# Fitting a minibinder to a Rhodoblastus chemotaxis protein

This site on a Rhodoblastus chemotaxis protein poses a mixed chemical problem. A helical face rich in alanine offers little to grip beyond a few large side chains, and charges of both signs surround it. A binder must cover the nonpolar surface while satisfying its polar rim. All structures and effects on binding here are computed, not measured.

Target: MRKNILAAASGAILALSPMAFAHPADKYIAKAMLMTAAADVTFDSKHAFEEFNMGRGKFLTGMTGNIYVFCFNAADGKFVAQGNVNAKDLLGTDVRALKDPTGKAYGEEIYAAGQKEGVIGEVTYMFGKPTDPKPAHKTSYVTRVNADYACGVGYYD

Starting design: MSSSKYSRILSLDVDPEKGIQRMAYRHGETGRYYLITYNLETDEQKIEELKDPNDPILKELKEYIEKHPPKDRNRASLYKYIDKKIAAVEALEE

In silico complex, binder last:
């Protein structure tokens, strides 16, 4: 039997289940956002980073509003863009220093993935959401965008 | 002549249920226009040349290019991959 929440007109709130939030669409939205971000950085990097840093419009979306862009200088690892309102303190810092609450040195994995052209790496770690700073499981797609920058976009599952 | 040697790309739409992203692309060296259908699950790309001057997708990309002249000289690594796929498709059409 299908679980159709439309059959309960006044019970629509009760249809919000954890399984409805683990939607495969977010992984596709994140990867597509990375492709769009890569184009914009190459076109006008200063403007692109301003858009990413505002964390709105086409660079803040997803089923729960927790998909955003980050970028770093490919050589020195310093963040130049961060769309997560709860992570603005990362701007100007070296991604390689980052460890999550489990002790995983995920920033080094992100940096390494950002050295690879034409390949999208996946890095998993615990990180705070724009909507909830408590660390949650995140998977980021990361790639070298051009000679100067690497970018990533993640989704929470 | 279309004076820009830069390839230009515009994301048209994303279908998150089907995992498909459509992008309009102008090849900087040839000046030809393409529709790229990107499979977000498999990373496969379908490439179709846009030859109809009245195609709404072609018109949308031309308008975007006019409004957004390039400010940087860096080419995206993504463009290298797309250009390689285009060359492969066009070689088969010989």
């Amino acid at each position: 039997m299908r679980k159709n929440i439309l059959a309960a007109a006044s019970g629509a709130i009760l249809a919000l289940s954890p399984m409805a939030f683990a939607h495969p669409a977010d992984k596709y939205i994140a990867k597509a956002m990375l492709m769009t971000a890569a184009a914009d950085v190459t076109f006008d990097s200063k403007h692109a980073f301003e858009e990413f840093n505002m964390g709105r419009g086409k660079f803040l979306t997803g089923m729960t509003g927790n998909i955003y862009v980050f970028c770093f200088n490919a050589a020195d690892g310093k963040f130049v863009a961060q769309g997560n309102v709860n992570a603005k303190d990362l701007l100007g810092t070296d991604v390689r220093a980052l460890k999550d609450p489990t002790g995983k040195a995920y920033g080094e994995e992100i940096y390494a993935a950002g050295q690879k052209e034409g390949v999208i790496g996946e890095v998993t770690y615990m990180f705070g959401k724009p909507t909830d700073p408590k660390p949650a499981h995140k998977t980021s797609y990361v790639t070298r965008v051009n000679a100067d920058y690497a970018c990533g976009v993640g989704y929470y599952d | 002549m279309s004076s820009s040697k830069y390839s230009r790309i515009l994301s048209l739409d994303v279908d998150p249920e089907k995992g498909i992203q459509r992008m309009a692309y102008r090849h900087g060296e040839t000046g030809r226009y393409y529709l790229i259908t990107y499979n977000l699950e498999t990373d496969e790309q379908k490439i179709e040349e846009l030859k109809d001057p009245n195609d709404p997708i072609l018109k949308e990309l031309k308008e975007y290019i006019e409004k957004h002249p390039p400010k940087d000289r860096n080419r995206a690594s993504l463009y290298k991959y797309i250009d390689k796929k285009i060359a492969a498709v066009e070689a088969l059409e010989e």

The 94-residue binder lays its strands and their loops against the target's helix, from Ala25 to Thr36. A long binder loop, around positions 70 to 79, reaches the target's Phe43 and the strand containing Val145.

## The long loop and the helical face

The first candidate changes asparagine 74 to proline, alanine 76 to methionine and serine 77 to lysine, which is predicted to weaken binding greatly. No reliable pose emerges. In the starting design, Asn74 hydrogen-bonds to the target's Asp148, Ala76 touches its Thr42, and Ser77 pairs backbones with its Val145. Proline cannot donate that first bond, but the mutations' effects cannot be separated.

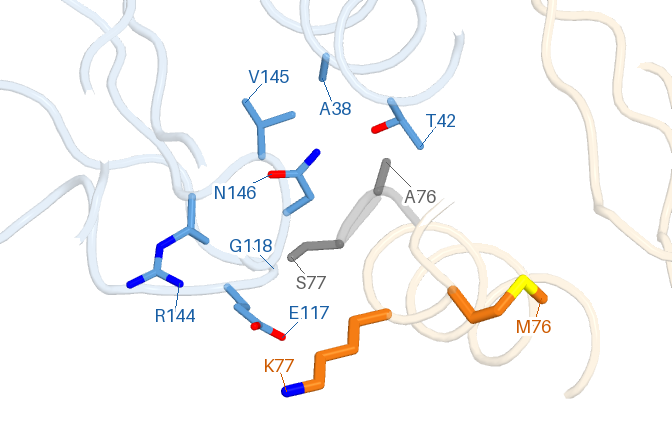
Alanine 76 to methionine and serine 77 to lysine, overlaid on the earlier pose near target Thr42, Glu117 and Val145, with old side chains gray, new ones orange and target residues blue. Dashes in these pictures mark polar contacts in a single prediction; the text counts only contacts that most of the models share.

With leucine 40 changed to tyrosine, the predicted interface is far worse than the starting one, and the pose is uncertain. The leucine rests against the target's Tyr28, Lys31 and Ala32, and its backbone hydrogen-bonds to Lys31. A long, rigid ring probably does not fit there.

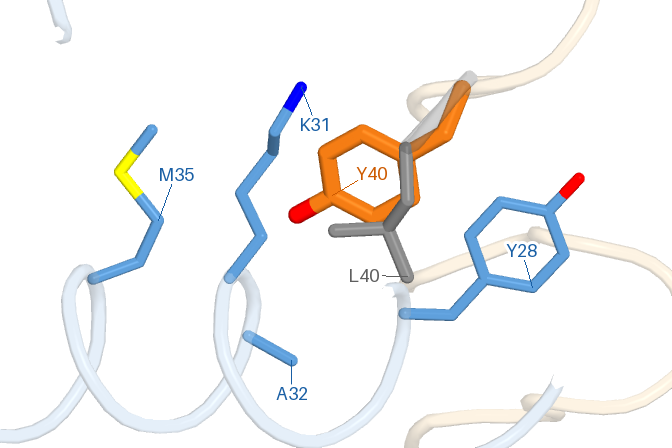
Leucine 40 to tyrosine, overlaid on the earlier pose beside target Tyr28, Lys31 and Ala32.

Changing alanine 76 to leucine gives what is probably a stronger binder than the starting design. Alanine reaches only the target's Thr42, whereas leucine also reaches Ala38 and Val145, apparently filling spare nonpolar space. The binder's Pro70 and Tyr79 also settle against target Phe43. This becomes the best design so far.

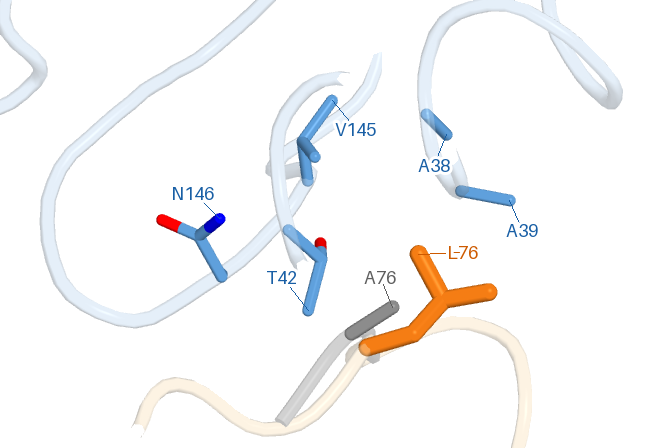
Alanine 76 to leucine, with target Ala38, Thr42 and Val145.

## The binder's strands

The next candidate, lysine 46 to glutamate, is predicted to bind more weakly than the best design so far. Neither side chain holds a steady contact with the target. The pose shifts and binder Tyr79 leaves target Phe43, but the contacts do not reveal why.

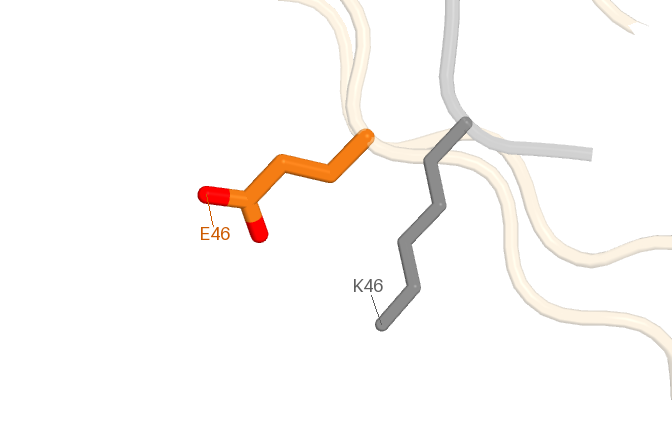
Lysine 46 to glutamate, with no target residue close enough to draw.

Combining glutamine 21 to methionine, lysine 46 to glutamate and arginine 75 to lysine is predicted to strengthen binding greatly. Methionine gives up glutamine's hydrogen bond to the backbone of target Ala32, but lies against both Ala32 and Met35. The binder's Met23 joins it on Met35, and its Ser11 hydrogen-bonds to target Thr36.

Position 46 still has no steady contact, and position 75 only grazes the target. Better burial of Met35 is therefore a plausible explanation, though methionine 21 is never tested alone. All three mutations join Leu76 in the best design so far.

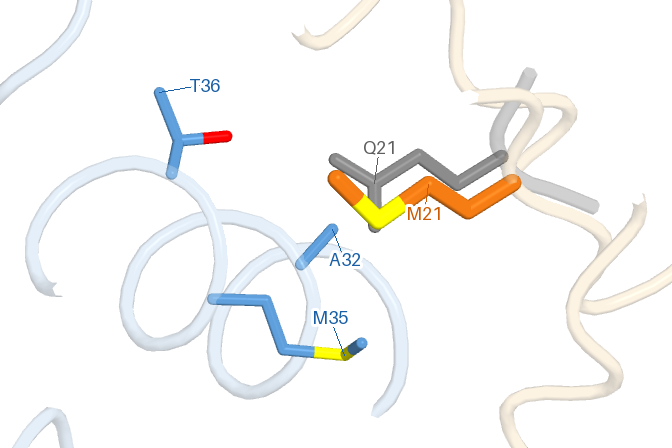
Glutamine 21 to methionine, with target Ala32, Met35 and Thr36.

## The central patch and its charged rim

With arginine 8 to asparagine, aspartate 43 to serine and leucine 78 to glutamate, the interface is expected to be far worse. The binder's position 8 nearly loses target Phe43, and its position 43 loses the salt bridge to target Lys31. Leu78 touches the target's Met35, Ala38, Ile120 and Thr143, while glutamate keeps only Ile120, as might be expected of a charge in a greasy hollow.

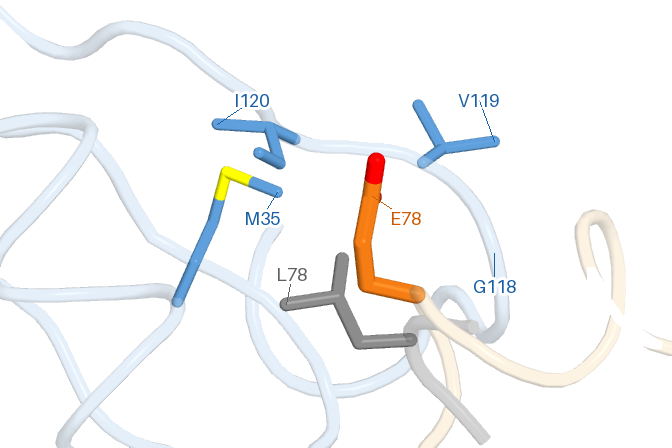
Leucine 78 to glutamate near target Met35 and Ile120, with the old binder overlaid on the new pose.

Against the best design so far, a candidate with glutamate 41 to lysine, tyrosine 64 to phenylalanine and leucine 76 to aspartate is probably much weaker. Lys41 forfeits the salt bridge to target Lys27 and the hydrogen bond to target Tyr28. Leu76, by now seated on the target's Ala39, Thr42 and Phe43, gives way to a charge that hardly makes contact. The pose shifts, and binder Phe64 meets target Phe43 without evidently compensating.

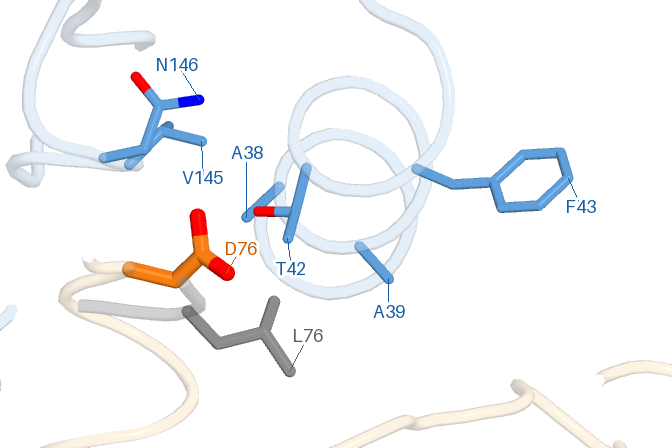
Leucine 76 to aspartate, with target Ala39, Thr42 and Phe43.

Changing leucine 40, lysine 71 and leucine 78 all to tyrosine yields a binder predicted to bind far more weakly, with no trustworthy pose. Both leucines sit against several target residues, and Lys71 pairs backbones with target Phe43. Tyrosine 40 is already damaging alone, so this says little about the other two.

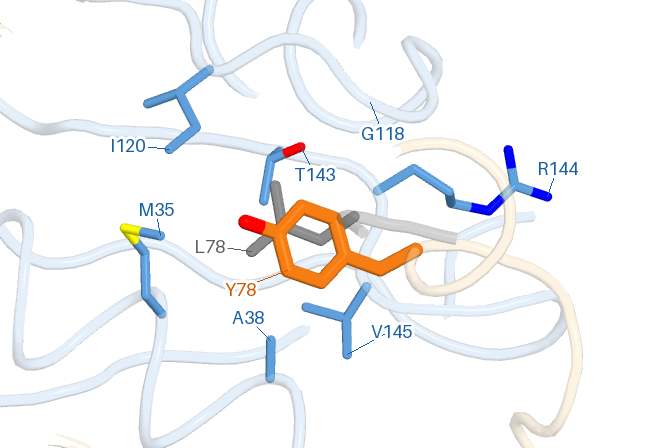
Leucine 78 to tyrosine, overlaid on the earlier pose among target Met35, Ala38, Ile120 and Thr143.

The predicted effect of valine 14 to arginine, asparagine 74 to arginine and lysine 80 to histidine is a large loss of binding. Both arginines add contacts: Arg14 hydrogen-bonds to target Thr36, and Arg74 forms a salt bridge with target Asp148. His80, however, loses lysine's salt bridge to target Glu117, and binder Leu76 slips off target Phe43. The new polar bonds apparently do not repay these losses.

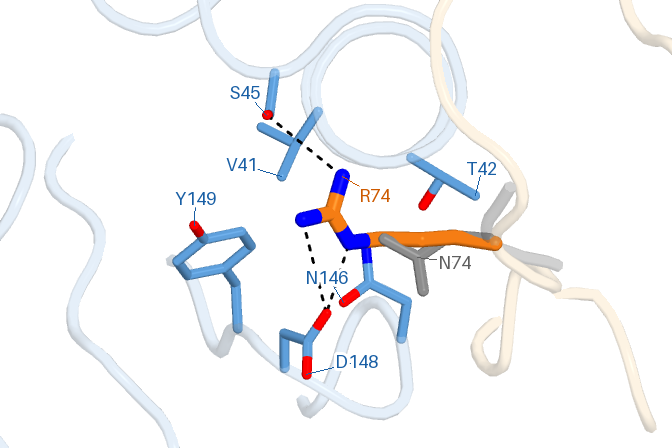
Asparagine 74 to arginine near target Ser45, Asn146 and Asp148, with the old binder overlaid on the new pose.

For tyrosine 38 to phenylalanine, glutamate 41 to aspartate and leucine 76 to phenylalanine, the modelled interface is far worse. The first two keep their target partners. Phe76 touches the target's Ala38 and Thr42 but not Ala39 or Phe43, while binder Ser77 loses its backbone bond to target Gly118. The ring may be displacing the loop, although it is not tested alone.

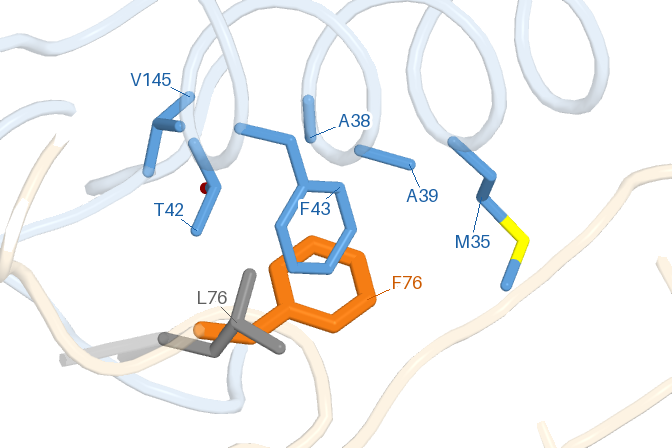
Leucine 76 to phenylalanine, with target Ala38, Ala39, Thr42 and Phe43.

## The backbone around target Phe43

A candidate with proline 16 to serine, tyrosine 64 to aspartate and leucine 76 to lysine is probably much weaker than the best design so far. Ser16 keeps proline's contacts with target Ala25 and Ile29, and position 64 remains marginal. Lys76 loses leucine's nonpolar seat. The pose shifts, and the binder's Lys71 and Asp72 both lose their backbone bonds to target Phe43, which suggests that the loop has come loose.

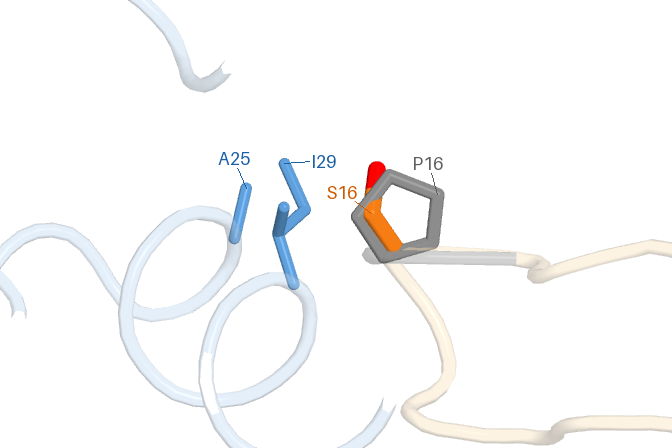
Proline 16 to serine beside target Ala25 and Ile29, with the old binder overlaid on the new pose.

On its own, aspartate 72 to tyrosine is predicted to bind more weakly. The aspartate pairs backbones with target Phe43 and hydrogen-bonds to both the backbone and side chain of target Ser45. Tyrosine merely leans on the target's Asp44 and Ser45, and that packing seems a poor substitute.

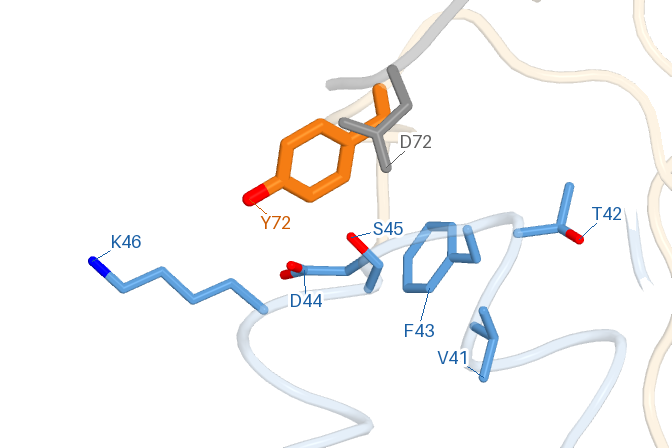
Aspartate 72 to tyrosine, with target Phe43, Asp44 and Ser45.

## Along the helix and its neighboring strand

Serine 7 to tryptophan, leucine 40 to aspartate and asparagine 74 to glutamine together are expected to weaken binding severely. No dependable pose remains to interpret. Ser7 only brushes target Phe43, and Asn74 bonds to target Asp148. Putting a charge in Leu40's largely nonpolar seat is a reasonable suspect, but an unproven one.

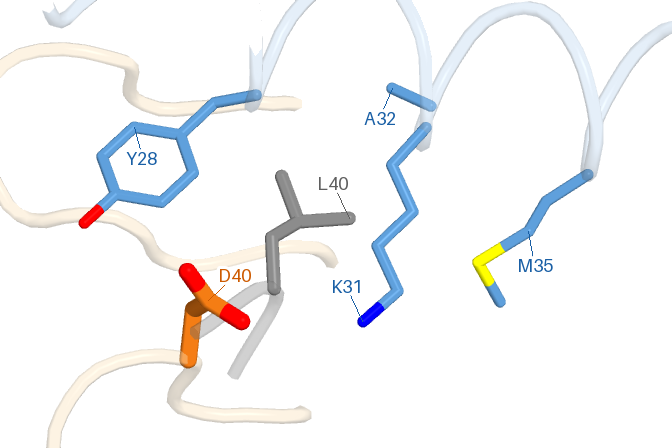
Leucine 40 to aspartate, overlaid on the earlier pose beside target Tyr28, Lys31 and Ala32.

With methionine 21 to isoleucine, glutamate 41 to asparagine and serine 77 to aspartate, the predicted interface is far worse, and the placement is again uncertain. Isoleucine may lack the reach to target Met35, and asparagine cannot form a salt bridge with target Lys27. Aspartate would also put a like charge where Ser77 touches target Glu117. Any of these could contribute.

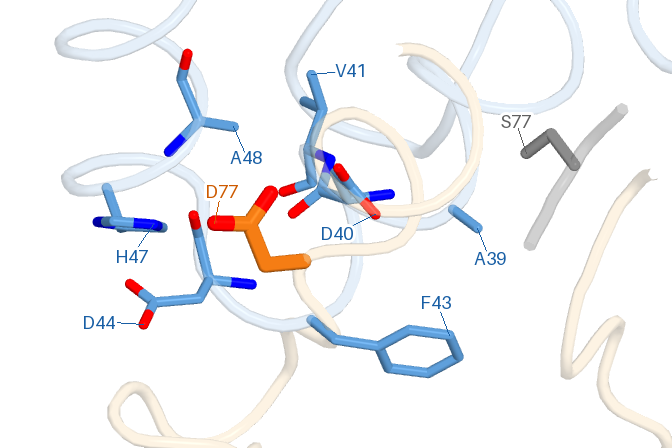
Serine 77 to aspartate, overlaid on the earlier pose, with target Ala39, Asp40, Phe43 and Asp44.

Compared with the best design so far, the candidate with serine 11 to asparagine, tyrosine 38 to arginine and aspartate 43 to asparagine is probably far weaker. Asn11 still bonds to target Thr36, and Arg38 still touches target Met35. Asn43 loses the salt bridge to target Lys31, and binder Leu40 leaves target Ala32. These changes only partly explain so large a drop.

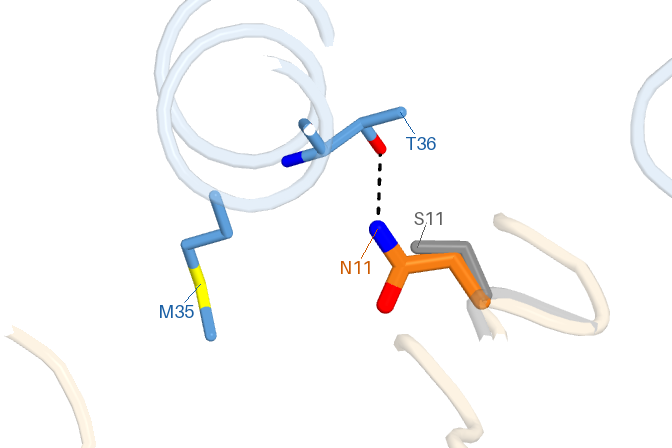
Serine 11 to asparagine beside target Met35 and Thr36, with the old binder overlaid on the new pose.

## The whole interface

The best design overall carries glutamine 21 to methionine, lysine 46 to glutamate, arginine 75 to lysine and alanine 76 to leucine. It is predicted to bind far better than the start, with a confidently modelled interface.

Final design: MSSSKYSRILSLDVDPEKGIMRMAYRHGETGRYYLITYNLETDEQEIEELKDPNDPILKELKEYIEKHPPKDRNKLSLYKYIDKKIAAVEALEE

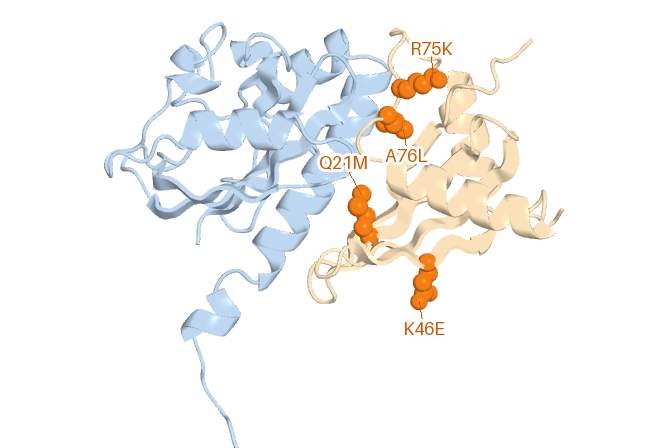
The final complex, with the target pale blue, the binder pale orange and side chains that differ from the start as orange spheres.

The predictions favor flexible, nonpolar side chains in the center. On the binder, that means leucine at 40 against target Tyr28 and Ala32, leucine at 76 against target Thr42 and Phe43, and probably Met21 and Leu78 around target Met35. Around the rim, they favor keeping the binder's Glu41, Asp43 and Lys80 opposite the target's Lys27, Lys31 and Glu117, respectively, though that evidence comes from combined mutations. The long loop appears to need small polar residues, with binder Asp72 bonding to target Phe43 and Ser45, and binder Ser77 to target Gly118 and Val145.

The predictions argue against tyrosine at binder position 40 or 72. Less directly, they disfavor charges or aromatic rings in place of the three interface leucines, and the removal of charges that already have a partner on the target.